Engineer: The target is a LIM zinc-binding domain-containing protein from Bilateria.

Target sequence: IPSVHPSSYPPGVMMVHCAGCERPILDRFLLNVLDRAWHIKCVQCCECKCNLTEKCFSREGKLYCKNDFFR

Starting nanobody, numbered sequentially along the chain: QVQLQESGGGLVQAGGSLRLSCTASGRTSSLEVSGWFRQAPGKDREFVAAITSSGRTIDNAGSVKGRFTISRDNAKNTVYLQMNSLKPEDTAVYYCAAGNGTTLNDPEYYLYWGQGTQVTVSS

Folding the sequences together gives this model.
């Protein structure tokens, strides 16, 4: 479920970086996966690039669909 | 390649407390979630609590209502479940689980399971 994210940062506040692409998240909405923030578009299986729901697998900072995680 | 061993179960009177431990061995460095589930006779396995590698915790507020606290000691590869204000309804086999799934309350998203430890709460 997407969360509302500030469109700008107050002075002195660290920018939130996407756990997937490692770039700042400036979008209005983001996803939290295992306590890390992601661009919505970046929540994809790292192998097959399919879009992932909140129900997926994580290993070493990457997200996987069930099929690719267990391959 | 990961083995989980629960301990600390036993018989306790209603209103009492117990602390369960789950010690992990093997290749534990890649695990991102630890959790506790329980199963009473004749019932499905029920989520109790989970903790992420970052330290965030959740519990089953509908059944435990904050009476149970999950915590972790990384130096000992051990996850704890502090159970307070125990009720006869808490009687179950408690299982430790660990994995990499993002759905913390779903047993299908846990890779490794302990053998279970019995907790019996007398009225």
């Amino acid at each position: 479920i997407p969360s509302v994210h500030p469109s700008s940062y107050p002075p002195g506040v660290m920018m939130v970086h996407c756990a997937g692409c490692e770039r700042p998240i400036l979008d209005r909405f983001l996803l939290n996966v295992l306590d890390r923030a992601w661009h919505i578009k970046c929540v994809q299986c790292c192998e097959c690039k399919c879009n992932l729901t909140e129900k997926c697998f994580s290993r070493e900072g990457k997200l996987y669909c069930k099929n690719d995680f267990f391959r | 390649q990961v083995q989980l061993q629960e301990s600390g179960g036993g018989l306790v009177q209603a209103g009492g407390s117990l602390r369960l431990s789950c010690t992990a061995s093997g290749r534990t460095s890649s695990l991102e979630v630890s959790g506790w589930f329980r199963q009473a006779p004749g019932k499905d396995r029920e989520f109790v609590a989970a903790i992420t590698s970052s330290g965030r915790t959740i519990d089953n507020a509908g059944s435990v209502k904050g009476r149970f606290t999950i915590s972790r000691d990384n130096a000992k590869n051990t996850v704890y479940l502090q159970m307070n204000s125990l009720k006869p309804e808490d009687t179950a086999v408690y299982y430790c689980a660990a994995g990499n799934g993002t759905t913390l309350n779903d047993p299908e998203y846990y890779l490794y399971w302990g053998q279970g430890t019995q907790v019996t709460v007398s009225s």

Analyst: All structures and binding effects discussed here are computed predictions, not measurements.

Engineer: The starting nanobody is the baseline. What does serine in place of its Gly101, in CDR3, do?

Analyst: It ranks worse. Gly101 only grazes the target's Leu34, Cys56 and Phe57, and the serine variant has no reliable pose. The loop may need glycine's small size or flexibility here.

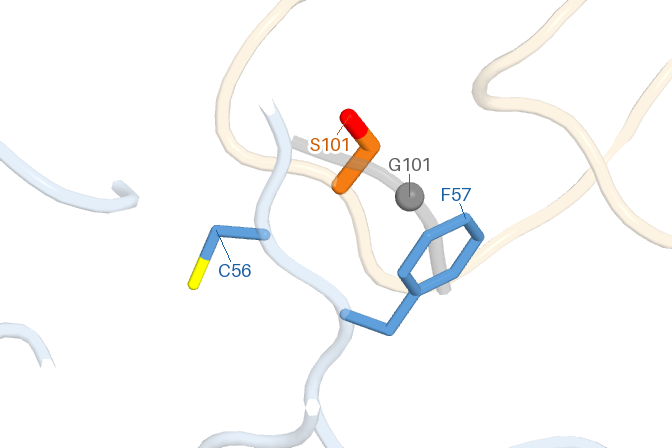
Serine in place of Gly101 near target Cys56 and Phe57, with the old side chain gray, the new one orange and target residues blue. In every panel, a dashed line is a polar contact in that particular model; a bond that most other predictions lack is treated as absent in the text.

Engineer: And tyrosine in place of Leu111, also in CDR3?

Analyst: That is predicted to be harmful. Leucine rests against the target's helical Phe69 and Phe70, while tyrosine leaves the docking uncertain. A rigid ring may fit poorly against those phenylalanines.

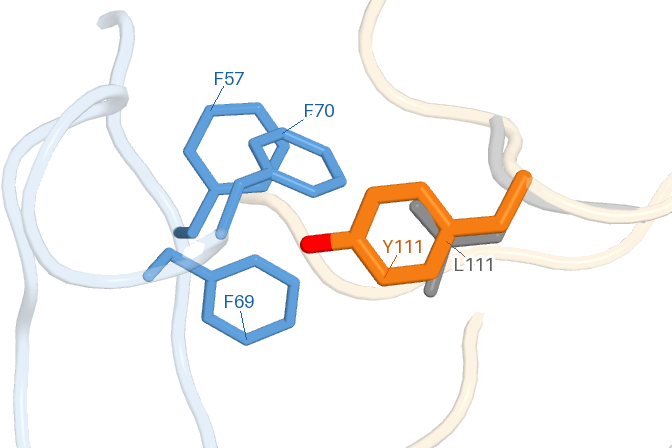
Tyrosine in place of Leu111, overlaid on the baseline pose, with target Phe57, Phe69 and Phe70.

Engineer: How about threonine in place of Asn100 with valine in place of Thr102?

Analyst: The pair ranks worse, with no dependable pose. Asn100 hydrogen-bonds to the backbone of target Ser58 and touches Phe69. Thr102 bonds to the backbone of target Glu54 and Cys56 and leans on Val33 and Leu34. Valine lacks its hydroxyl, but either mutation could be responsible.

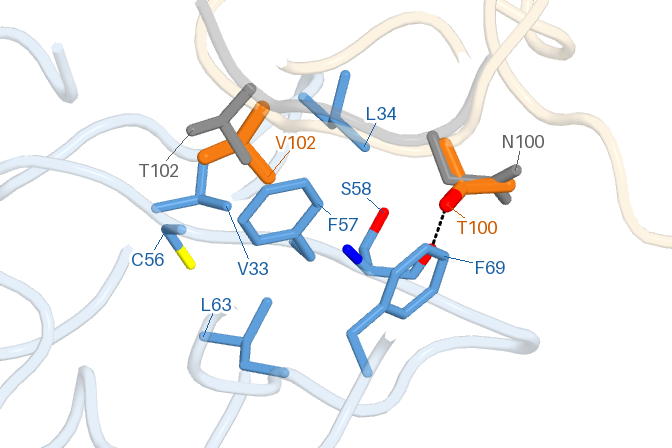
Threonine in place of Asn100 and valine in place of Thr102, with target Cys56, Ser58 and Phe69.

Engineer: What about glutamine in place of Thr102?

Analyst: The modelled interaction gets weaker, and the pose becomes uncertain. Glutamine can hydrogen-bond too, but is probably too long for a spot where the two backbones meet at target Cys56.

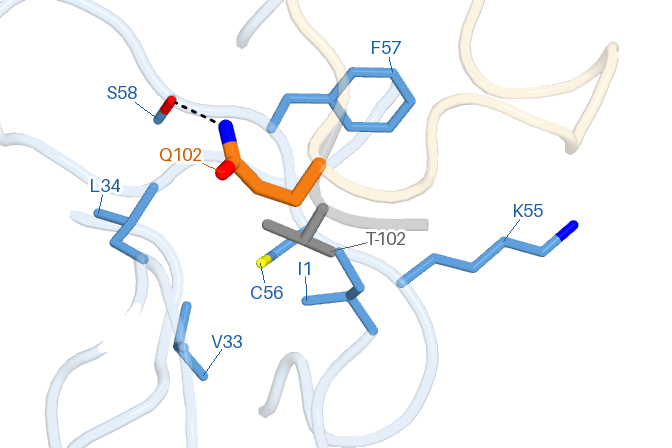
Glutamine in place of Thr102, with target Val33, Leu34 and Cys56.

Engineer: Suppose we put glutamine in place of Glu32, in CDR1, and tryptophan in place of Tyr109, in CDR3?

Analyst: That variant is predicted to bind worse. Glu32 touches target Leu34 and hydrogen-bonds to Ser58, while Tyr109 lies against target Lys55 and Phe57. Without a trustworthy new pose, lost charge and added bulk are both candidates.

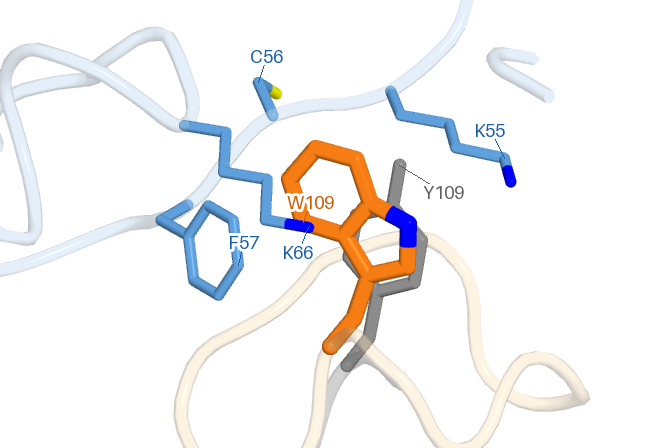
Tryptophan in place of Tyr109, with target Lys55 and Phe57.

Engineer: How does tyrosine in place of Asn100 fare?

Analyst: It ranks worse and finds no convincing placement. The large ring may disturb the backbone pairing that Asn100 makes with target Ser58.

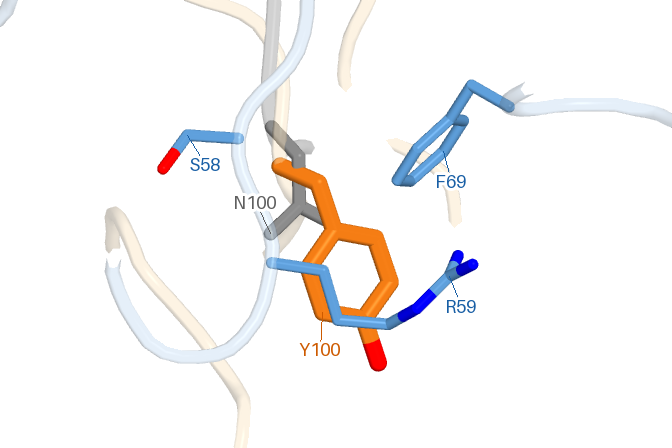
Tyrosine in place of Asn100, with target Ser58 and Phe69.

Engineer: And methionine in place of Thr102?

Analyst: The mutation is predicted to be harmful, with no settled pose. Target Val33 and Leu34 offer hydrophobic neighbors, but methionine is long and drops the hydroxyl that can bond to the target's backbone.

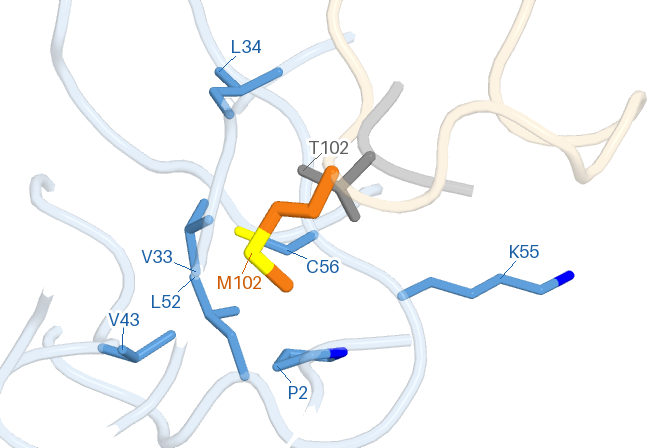
Methionine in place of Thr102, with target Val33, Leu34 and Cys56.

Engineer: What happens with serine in place of Tyr109 and methionine in place of Leu111?

Analyst: The modelled interaction gets stronger, and this becomes the baseline. Ser109 gives up tyrosine's contacts, while flexible Met111 reaches target Phe57 as well as Phe69 and Phe70. The binder's Asp106 gains a salt bridge to target Lys55, and its Glu108 touches that lysine, though Thr102 loses its bond to target Glu54. Removing the ring may make room for these contacts, but neither mutation is isolated.

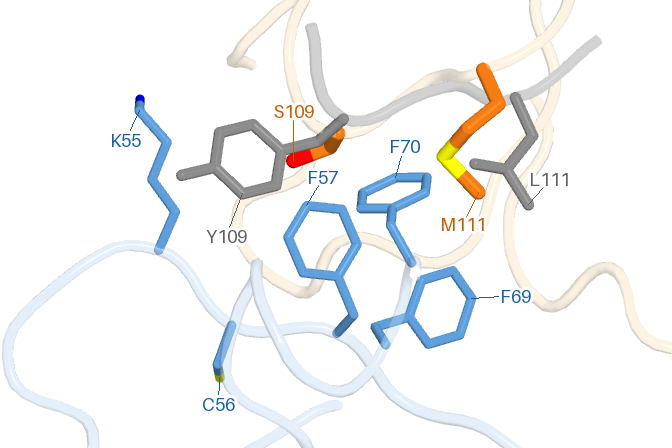
Serine in place of Tyr109 and methionine in place of Leu111, with target Lys55, Phe57, Phe69 and Phe70.

Engineer: What about leucine in place of Glu32, valine in place of Thr102 and phenylalanine in place of Ser109?

Analyst: Together they rank far worse, with no credible pose. Glu32 bonds to target Ser58 and the Glu60 backbone, and Thr102 to the Cys56 backbone. The new side chains cannot hydrogen-bond, and a ring returns where Ser109 makes no lasting contact. Any of these could contribute.

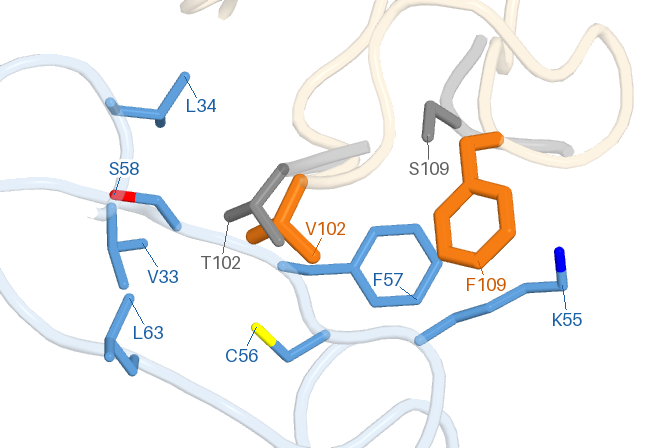
Valine in place of Thr102 and phenylalanine in place of Ser109, overlaid on the baseline pose, with target Lys55, Cys56 and Phe57.

Engineer: How does alanine in place of Asn100 do?

Analyst: It is predicted to bind worse. Alanine keeps the backbone pairing with target Ser58 and the contact with Phe69. However, asparagine's side-chain bond to Ser58 disappears, as does the one from the binder's Glu32, which may explain the cost.

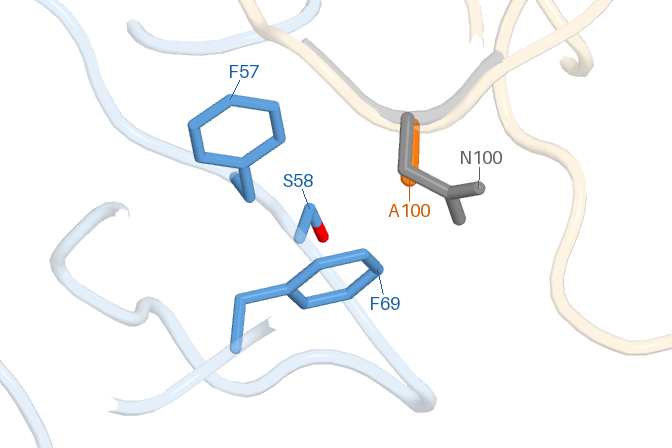
Alanine in place of Asn100, with target Phe57, Ser58 and Phe69.

Engineer: And glycine in place of Asp106, in CDR3?

Analyst: The modelled interaction gets much weaker, and the docking is unresolved. Glycine removes the salt bridge to target Lys55 and may also loosen the loop.

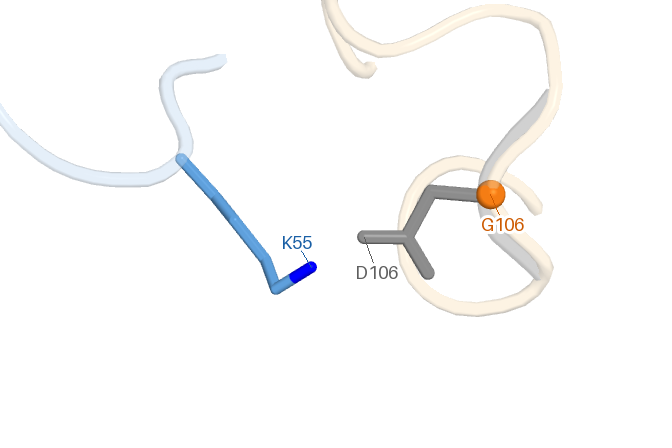
Glycine in place of Asp106, overlaid on the baseline pose, with target Lys55.

Engineer: What does serine in place of Thr102 do?

Analyst: It is predicted to be helpful, and joins the baseline. Serine keeps the hydrogen bonds to target Cys56 but no longer touches Val33, Leu34 or Phe57. The binder's Glu32 now meets target Leu34 and its Ser54 rests on Asp35, while its Glu108 stops packing against Lys55. Shedding a methyl while keeping the hydroxyl may let the surfaces settle together.

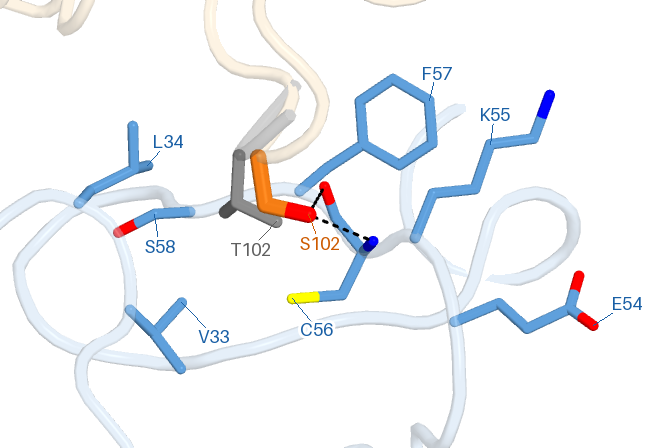
Serine in place of Thr102, with target Val33, Leu34, Cys56 and Phe57.

Engineer: On this baseline, what about alanine in place of Asn100 again?

Analyst: Here it is predicted to be harmless, ranking about level, so the baseline stays. The side-chain bond to target Ser58 goes, while the backbone pairing and Phe69 contact remain. This time the binder's Glu32 keeps its bond to Ser58, which may account for the difference.

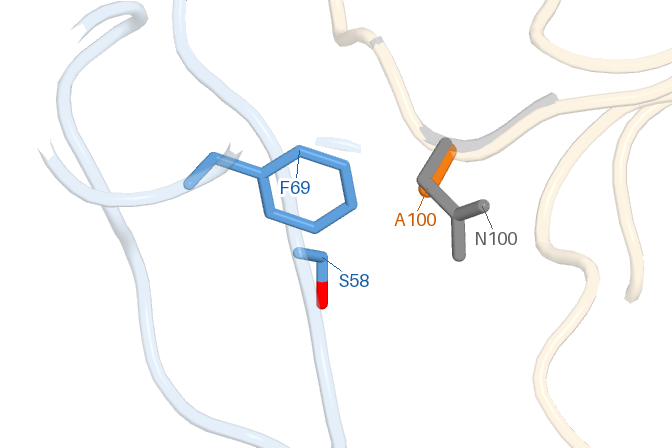
Alanine in place of Asn100, with target Ser58 and Phe69.

Engineer: How about proline in place of Arg56, in CDR2, with aspartate in place of Ser102?

Analyst: That ranks far worse and yields no reliable pose. Proline cannot replace arginine's salt bridge to target Asp35, and aspartate brings a charge where serine bonds to the target's Cys56 backbone. Their effects cannot be separated.

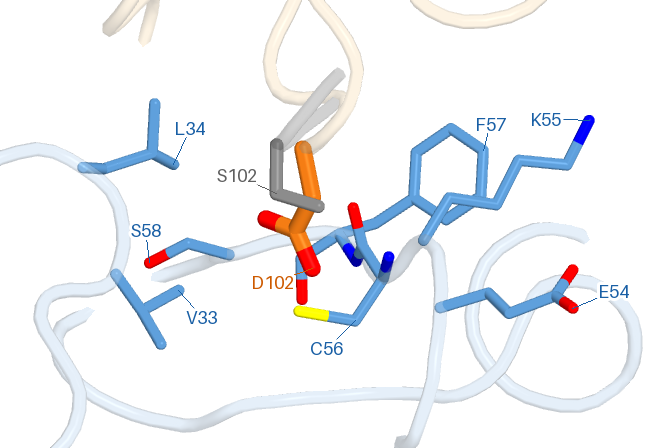
Aspartate in place of Ser102, overlaid on the baseline pose, with target Glu54, Lys55 and Cys56.

Engineer: And serine in place of Glu32, arginine in place of Ser102 and glutamine in place of Glu108?

Analyst: The combination is predicted to bind much worse, and its placement is uncertain. In the baseline, Glu32 forms a salt bridge with target Arg36, and Glu108 with target Lys55 and Lys66. Neutral replacements forfeit those, and arginine may crowd the Cys56 site, so no single cause stands out.

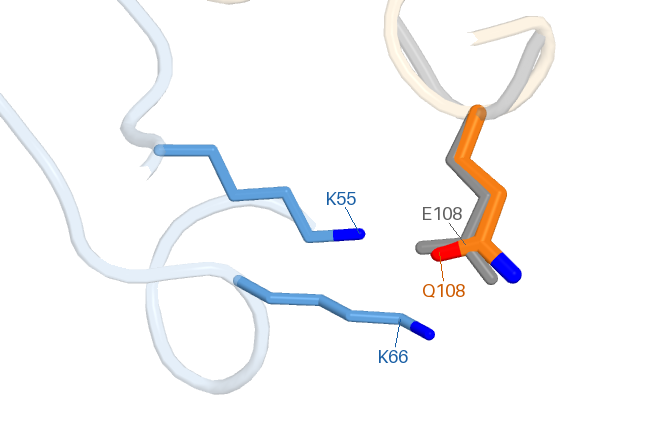
Glutamine in place of Glu108, overlaid on the baseline pose, with target Lys55 and Lys66.

Engineer: What about threonine in place of Ile58, alanine in place of Asn100 and glutamate in place of Pro107?

Analyst: This set ranks better and becomes the baseline. Ala100 keeps the pairing with target Ser58 and the Phe69 contact. Binder positions 58, in CDR2, and 107, in CDR3, have no steady target contact before or after. The binder's Arg56 trades its salt bridge to target Asp35 for a bond to that residue's backbone, and its Thr57 gains a bond to Asp35. Since alanine alone makes little difference, the other mutations may act indirectly, perhaps through loop shape.

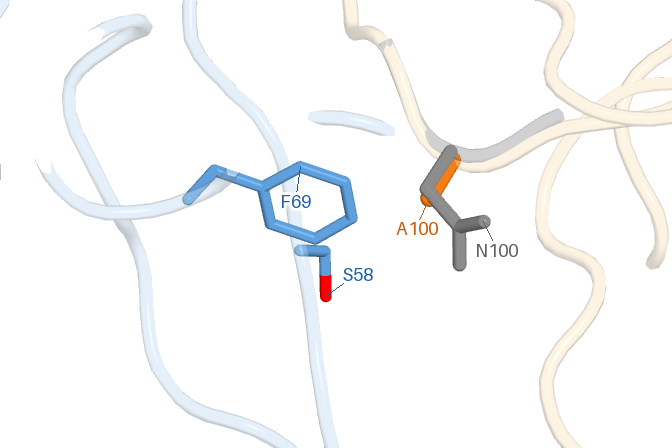
Alanine in place of Asn100, with target Ser58 and Phe69.

Engineer: What happens with leucine in place of Asp106 and tyrosine in place of Glu108?

Analyst: The modelled interaction gets far weaker, with no dependable pose. Both acids pair with target Lys55, and Glu108 also with Lys66. Uncharged replacements probably leave those lysines without partners.

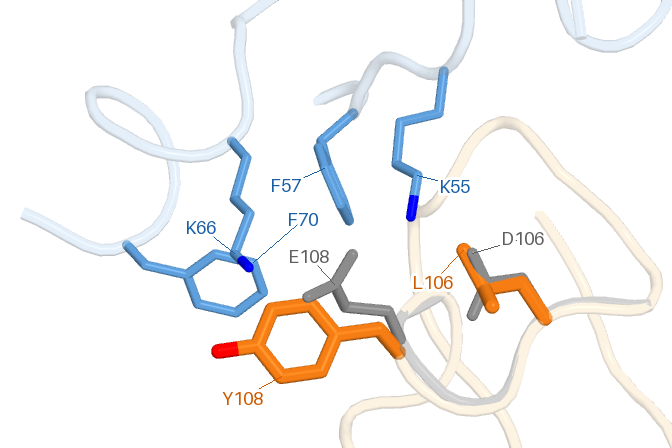
Leucine in place of Asp106 and tyrosine in place of Glu108, overlaid on the baseline pose, with target Lys55 and Lys66.

Engineer: And serine in place of Arg56 with tyrosine in place of Ser102?

Analyst: The pair is predicted to be very harmful, leaving the docking unresolved. Arg56 lies against target Asp35, and Ser102 pairs backbones with target Ile1 and Cys56. Serine may be too short at the former site, or tyrosine too bulky at the latter.

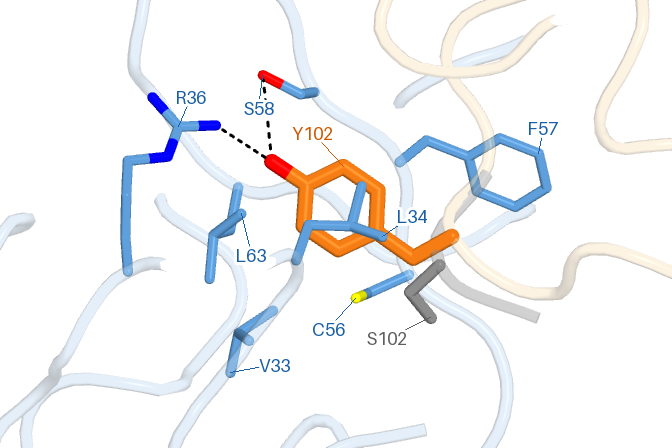
Tyrosine in place of Ser102, with target Val33, Leu34 and Cys56.

Engineer: Which design comes out best overall?

Analyst: The one carrying Thr58, Ala100, Ser102, Glu107, Ser109 and Met111. It ranks far better than the start and has a confidently predicted interface.

Its sequence: QVQLQESGGGLVQAGGSLRLSCTASGRTSSLEVSGWFRQAPGKDREFVAAITSSGRTTDNAGSVKGRFTISRDNAKNTVYLQMNSLKPEDTAVYYCAAGAGSTLNDEESYMYWGQGTQVTVSS

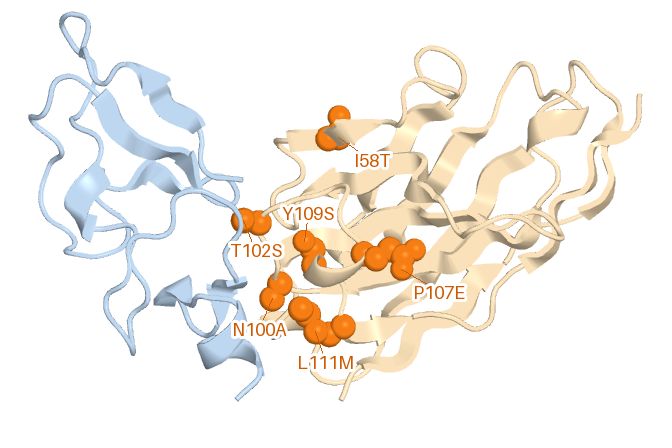
The final complex, with the target pale blue, the binder pale orange and side chains that differ from the start as orange spheres.

Engineer: So what does this target want from a binder?

Analyst: The predictions favor a compact CDR3 whose backbone pairs with target Cys56 and Ser58: alanine or asparagine at binder position 100, glycine at 101 and serine at 102. They favor acids at binder positions 106 and 108 facing target Lys55 and Lys66, and flexible, hydrophobic Met111 against the target's phenylalanines, alongside a small Ser109. The binder's Glu32 meets target Arg36 and Ser58, while its Thr52, Ser54, Arg56 and Thr57 supply hydrogen bonds around target Asp35.

They disfavor long side chains at binder position 102, tyrosine at 100 or 111, and losing Asp106. Keeping Glu32, Arg56 and Glu108 also looks prudent, although those change only alongside other mutations.